Target, a gammaproteobacterial LysR family transcriptional regulator: MKLNELLAFVTVVETGNITLAAERLNRVQSSISHRIRSLESSLDATLLDRKNDGCIPTEQGKILYEYALKMLNLADDCKHNITFQKDAD

Starting design, a 91-residue minibinder: SPVVEELLVEKGGKTLRVRLVLEPIEIGNPSVAVYRVTATAFDESGRERFRRKFKVGLMVSQYAEEDQLAELIARAKEQGRRIAETYRGLN

The predicted pose of the binder on its target:
Amino acid sequence: MKLNELLAFVTVVETGNITLAAERLNRVQSSISHRIRSLESSLDATLLDRKNDGCIPTEQGKILYEYALKMLNLADDCKHNITFQKDAD
Amino acid sequence: SPVVEELLVEKGGKTLRVRLVLEPIEIGNPSVAVYRVTATAFDESGRERFRRKFKVGLMVSQYAEEDQLAELIARAKEQGRRIAETYRGLN
Repeated sequence: MKLNELLAFVTVVETGNITLAAERLNRVQSSISHRIRSLESSLDATLLDRKNDGCIPTEQGKILYEYALKMLNLADDCKHNITFQKDAD
Repeated sequence: SPVVEELLVEKGGKTLRVRLVLEPIEIGNPSVAVYRVTATAFDESGRERFRRKFKVGLMVSQYAEEDQLAELIARAKEQGRRIAETYRGLN
């Protein structure tokens, strides 16, 4: 389970559209799809229902979404505190 | 109109007053509610020490409609407190 995979998943869920998520992340659509498949493999779970537009979270995906936001916020906190320490030096 | 909340966070014998401004984000999926949070912290002299932005969100199907904003505010407070507790600029 990787941070870039969590970010791809969160962005697809929020936009409701893989193409929009790819644009927001400045990636091609196939990269986003690959990240989500890798995430699903690492969790042994199906996170998105691919019917119609393929962007509706499953029950497992709903659970992950709320945890993923917290994990991404914490990662951003860590990066910010490291950067602040470098500027203070 | 935006939602405004406030925290008091103690760190090293000093108090940070953290203002949280929550603004809803327009998103393409109505199954989620997402807010952008701006956390601005002031020291005891009223000087701004940090300003951070983050998101909080939830799956709307998991919460009664009347509870959703309160849950989002709680998540914003949790994250705002963590940011303030780890802030290293008060030396």

The site on the target is mostly helical. It includes the acidic E14, E66, D76 and D77, the polar N73 and N81, and a surface formed by V13, P57, K62 and Y65. The binder meets it with two strands, a helix and several loops. All structures and binding effects here are computed, and however plausible, none is measured. Every edit is to the binder, made on the best design so far, called the working design.

## Design 1: R52S

Binder R52, on strand 4, forms salt bridges with target D76 and D77 and rests against H80. Carrying R52S, the binder is predicted to bind less well than the working design. Serine makes no lasting contact. Binder R82 picks up D77, but apparently cannot make up for the arginine.

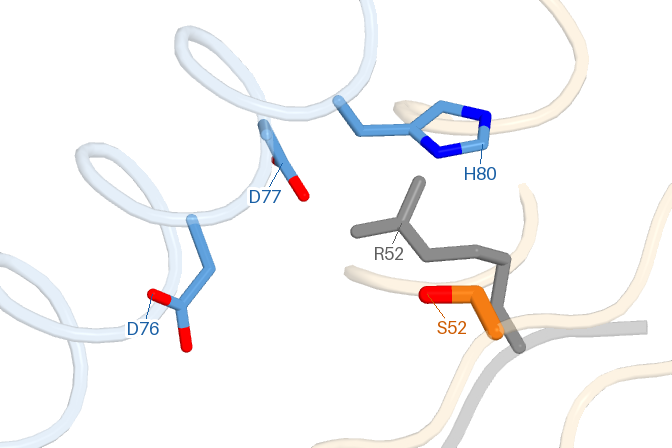
R52S near target D76, D77 and H80, with the old side chain gray, the new one orange and target residues blue. Only one of the repeated predictions is pictured each time, with dashes for its possible hydrogen bonds; the discussion ignores those that don't recur across predictions.

## Design 2: N29V and M59E

Binder N29, in a loop, hydrogen-bonds to the backbone of target V13 and E14, while M59, on strand 4, lies against target K62 and Y65. The prediction for the pair is unfavorable. Valine loses the hydrogen bonds and glutamate loses Y65, so either could be responsible.

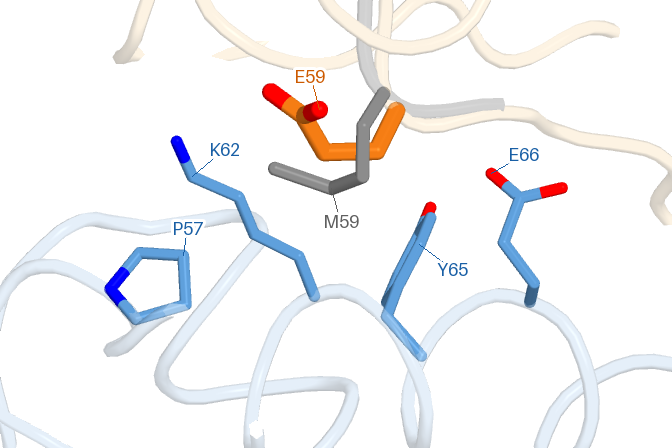
M59E with target P57, K62, Y65 and E66.

## Design 3: R52K

This edit keeps the positive charge facing target D76 and D77. Modelled in complex, the variant appears to bind more weakly. Lysine touches H80 but forms neither salt bridge, suggesting that arginine's reach and broad guanidinium group matter beyond charge.

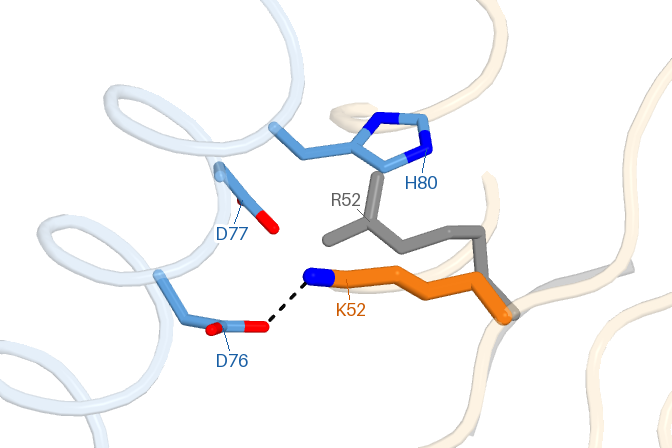
R52K with target D76, D77 and H80.

## Design 4: R52Y

An aromatic ring now replaces the same salt-bridging arginine. Predicted affinity worsens. Tyrosine leans on target D76 and H80 and hydrogen-bonds to the backbone of D77, but these neutral contacts seem a poor exchange for ion pairs.

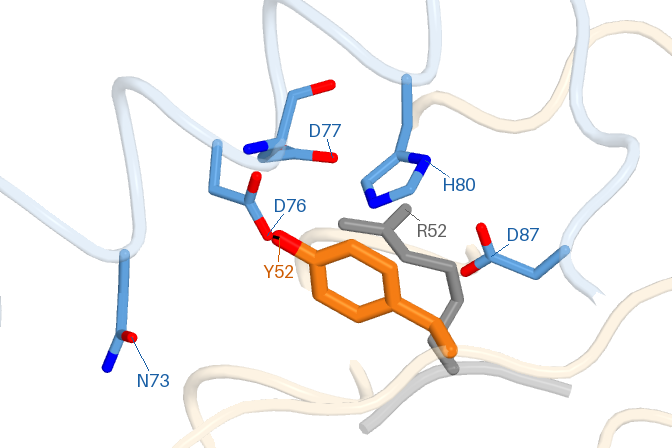
R52Y with target N73, D76, D77 and H80.

## Design 5: K55L and S61Q

Binder K55, on strand 4, forms a salt bridge with target E14, and its backbone bonds to N73. Loop residue S61 only grazes target K62. The predicted outcome is a large loss of affinity. Leucine keeps the backbone bond and glutamine gains a hydrogen bond to K62, leaving the missing salt bridge as the likeliest cause.

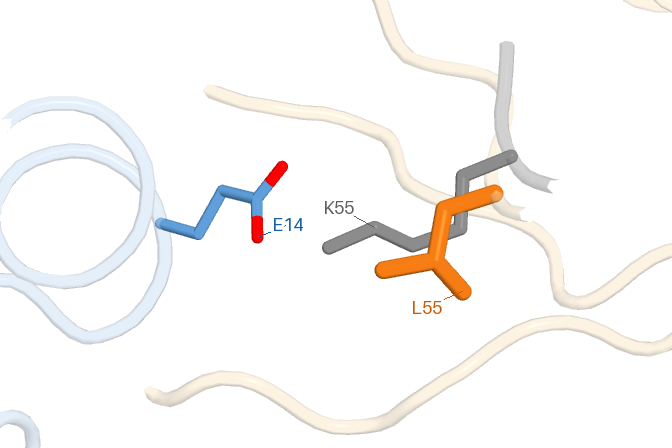
K55L beside target E14.

## Design 6: K55Y

Here the lysine paired with target E14 changes alone. Carrying K55Y, the binder is greatly impaired in predicted binding. The backbone bond to N73 survives, but the salt bridge goes, as does binder Y63's hydrogen bond to target E66. This strengthens the case for a positive charge at 55.

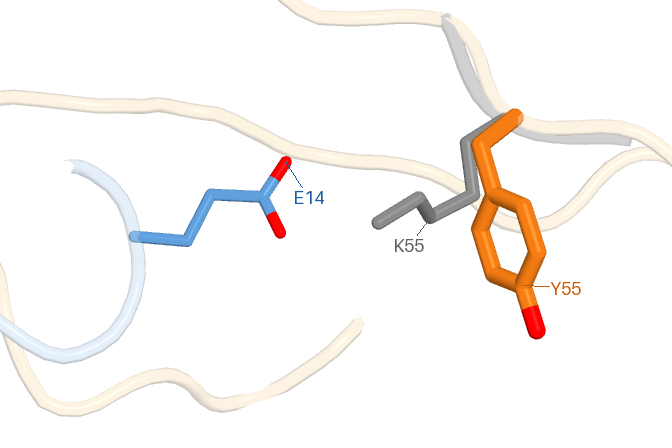
K55Y beside target E14.

## Design 7: G28H and L58F

Binder G28, in a loop, shares a backbone hydrogen bond with target E14, and L58, on strand 4, brushes target Y65 and E66. The computed effect on binding is unfavorable. Histidine keeps the bond and reaches T15, while phenylalanine adds nothing. Binder Y63 loses its bond to E66, which may contribute.

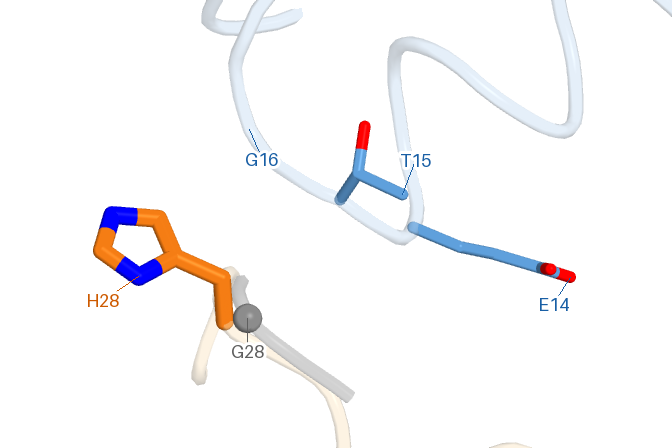
G28H with target E14, T15 and G16.

## Design 8: V32F and E71D

Binder V32, on strand 3, sits against target Y65, while E71, on the helix, makes no stable contact. In the model, this variant looks like a weaker binder. Phenylalanine spreads across target V13, P57, K62 and Y65, but binder M59 loses Y65 and Y63 loses E66. The ring may be displacing its neighbours.

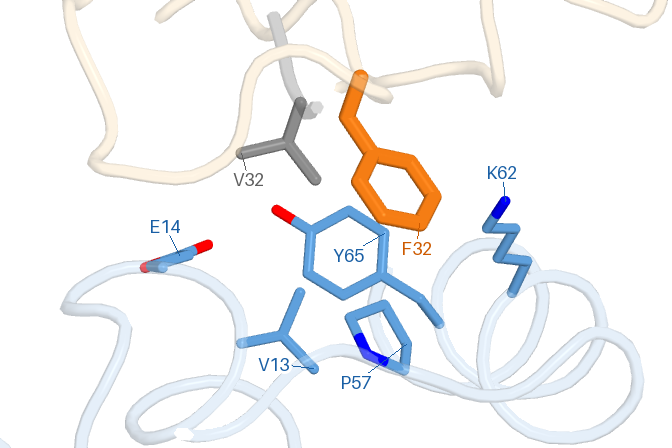
V32F with target V13, E14, P57, K62 and Y65.

## Design 9: M59Y

Binder M59 lies against target K62 and Y65, with a backbone bond to E66. With M59Y, predicted affinity improves, and this becomes the working design. Tyrosine contacts target V13, P57 and K62, and binder Q62 now touches K62 too. A broad ring probably covers this largely nonpolar patch better than methionine does.

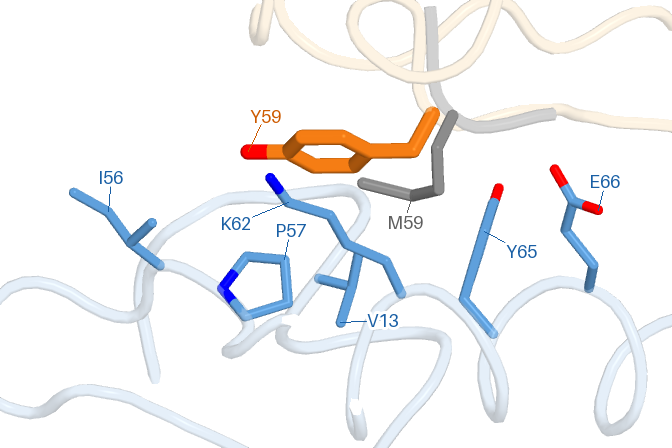
M59Y with target V13, P57, K62, Y65 and E66.

## Design 10: Y59D and Q62A

Binder Y59 covers that patch, and loop residue Q62 rests on target K62. The predicted outcome is a loss of affinity. Aspartate forms a salt bridge with K62, but gives up V13 and P57 and sits near the like charge of target E59. Alanine loses contact. The new ion pair seems insufficient to repay these costs.

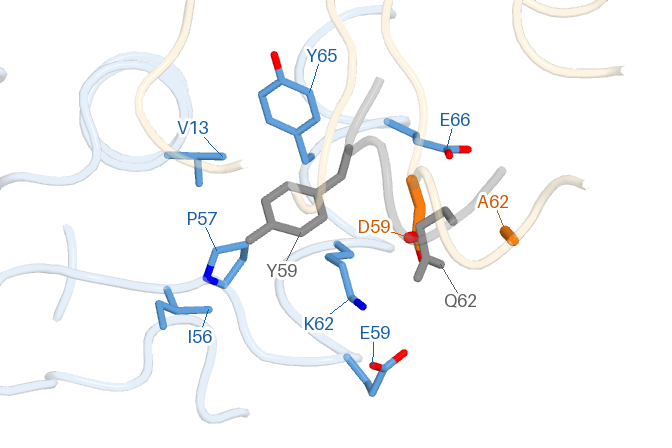
Y59D and Q62A with target V13, P57, E59 and K62.

## Design 11: Q62L and Q79H

Binder Q62 touches target K62, while Q79, on the helix, lies against target N73 and hydrogen-bonds to D77. Carrying both edits, the binder is improved in predicted binding and becomes the working design. Leucine stays on K62, histidine keeps only N73, and binder Y59 gains a backbone bond to target E66. Leucine may suit the lysine's hydrocarbon stem, but neither edit can be credited alone.

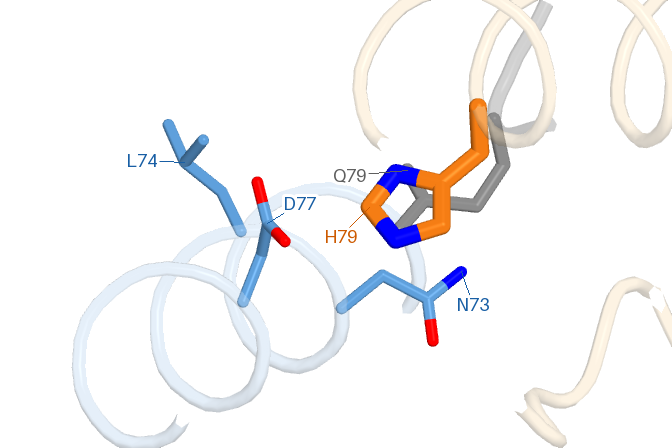
Q79H with target N73, L74 and D77.

## Design 12: F54A and R88G

Binder F54, on strand 4, presses against target N73, and loop residue R88 skims target F84 and Q85. The prediction is strongly unfavorable. Alanine scarcely reaches N73, glycine contacts nothing steadily, and binder T86 loses its hydrogen bond to target N81. Removing two large side chains may also loosen the binder itself.

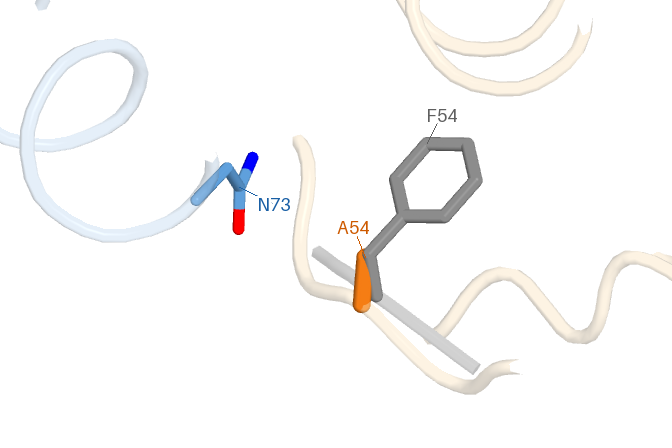
F54A beside target N73.

## Design 13: V32L and L58W

Binder V32 now contacts target E14 and Y65, and L58 only brushes Y65 and E66. Modelled with the target, the variant appears a much weaker binder. Leucine adds V13 and tryptophan meets E66, yet hydrogen bonds to target E14, K62 and E66 disappear. Extra bulk plausibly disturbs the fit.

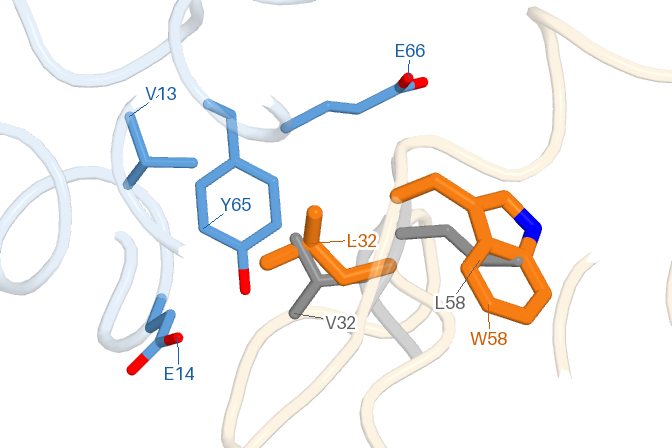
V32L and L58W with target V13, E14, Y65 and E66.

## Design 14: N29Q and G89R

Binder N29 hydrogen-bonds to the backbone of target V13 and E14, while loop residue G89 hardly meets target F84. Predicted affinity is about the same, and the working design stands. Glutamine merely rests on E14, and arginine finds no steady partner. The contacts do not explain why losing the hydrogen bonds costs so little.

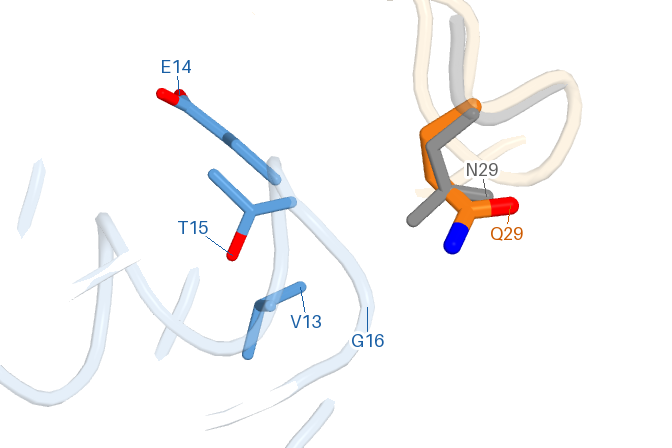
N29Q with target V13, E14, T15 and G16.

## Design 15: V32F and Y63F

Binder V32 contacts target E14 and Y65, and loop residue Y63 lies against and hydrogen-bonds to target E66. The predicted outcome is a large loss of affinity. Without its hydroxyl, residue 63 leaves E66. F32 reaches target V13 and P57 while binder Y59 loses V13, suggesting that the rings compete for one patch.

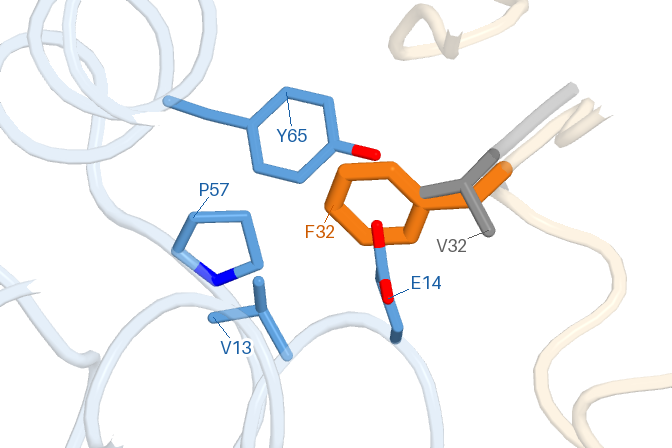
V32F with target V13, E14, P57 and Y65.

## Design 16: N29D and R88K

Binder N29 bonds to the target backbone at V13 and E14, and R88 skims target F84 and Q85. Carrying both edits, the binder is predicted to bind far less well. Lysine settles on F84, but aspartate loses contact. It cannot donate side-chain hydrogen bonds and may be repelled by E14, making it the likelier cause.

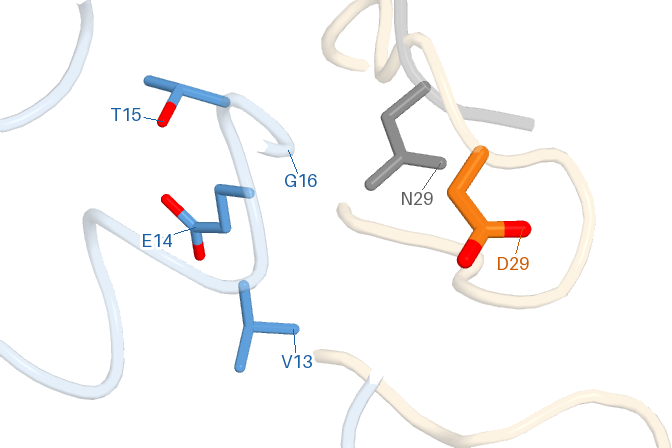
N29D with target V13, E14, T15 and G16.

## Design 17: V32F and Y59V

Binder V32 touches target E14 and Y65, while Y59 covers target V13, P57 and K62. The computed effect is strongly unfavorable. F32 takes over V13 and P57, and V59 contacts K62 and E66, but binder S61 and L62 both lose K62. A ring at 32 apparently cannot stand in for one at 59.

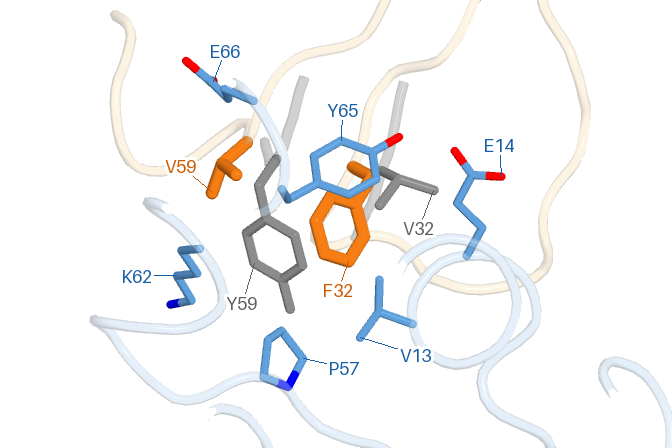
Y59V and V32F with target V13, P57, K62, Y65 and E66.

## Design 18: K55L and Y63D

Binder K55 pairs with target E14, and Y63 hydrogen-bonds to target E66. In the model, the variant seems a far weaker binder. Both interactions vanish, and aspartate, which E66 would tend to repel, makes no stable contact. The result fits the earlier losses at 55, though both edits may contribute.

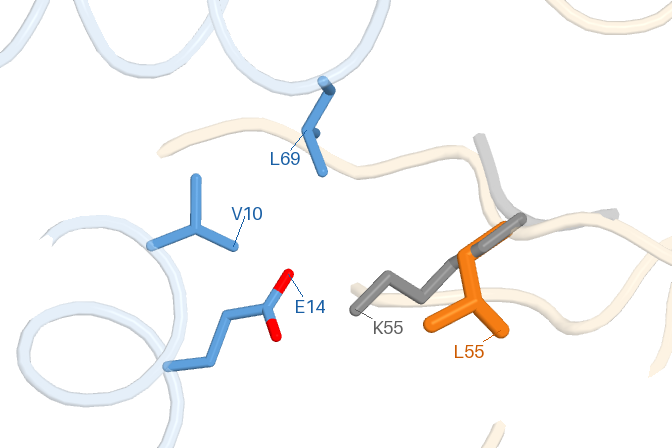
K55L with target V10, E14 and L69.

## Design 19: G28P

In the working design, binder G28 has no lasting target contact. With G28P, predicted affinity is essentially maintained, and the edit is not kept. Proline touches target T15, and binder N29 exchanges one hydrogen bond to E14 for another. The loop seems to tolerate proline without profiting from it.

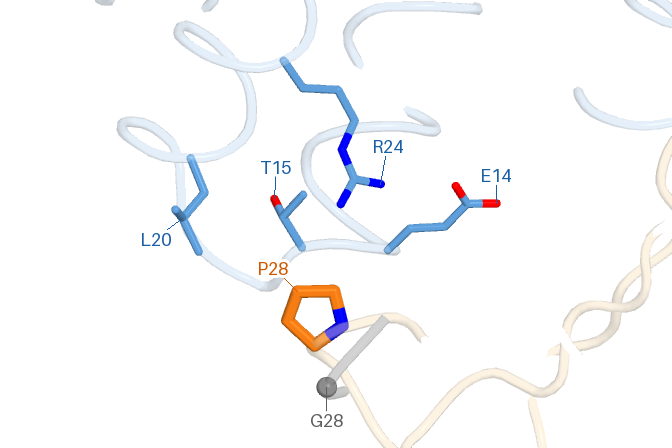
G28P with target E14, T15, L20 and R24.

## What the target wants

Design 11 is the best overall. It carries M59Y, Q62L and Q79H, and is predicted to bind far better than the start, with a confidently modelled interface.

Final sequence: SPVVEELLVEKGGKTLRVRLVLEPIEIGNPSVAVYRVTATAFDESGRERFRRKFKVGLYVSLYAEEDQLAELIARAKEHGRRIAETYRGLN

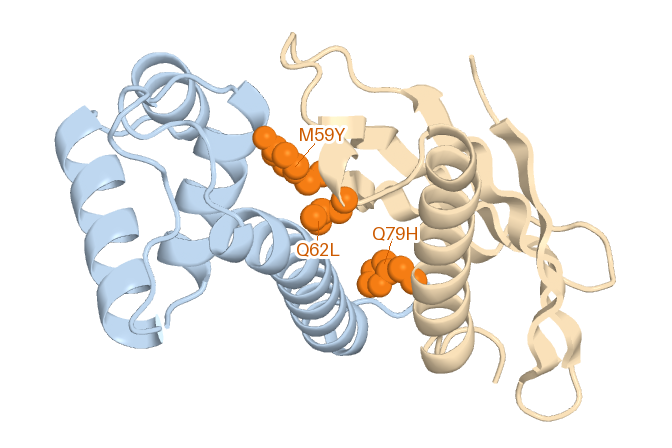
The final complex, with the target pale blue, the binder pale orange and side chains that differ from the start as orange spheres.

The predictions favor positive charges against the target's acids: binder K55 at E14, and R52 at D77, where even lysine falls short. They also favor tyrosine at binder position 59, covering target V13, P57 and K62. L62 and H79 are supported only as a pair.

Evidence from combined edits is less certain, but it favors keeping binder Y63's hydroxyl at target E66, F54's ring at N73, and a neutral amide at 29. It argues against enlarging binder V32 or L58 and against acids at 29, 59 or 63. Throughout, added contact tends to bring no predicted gain when it displaces existing salt bridges or hydrogen bonds.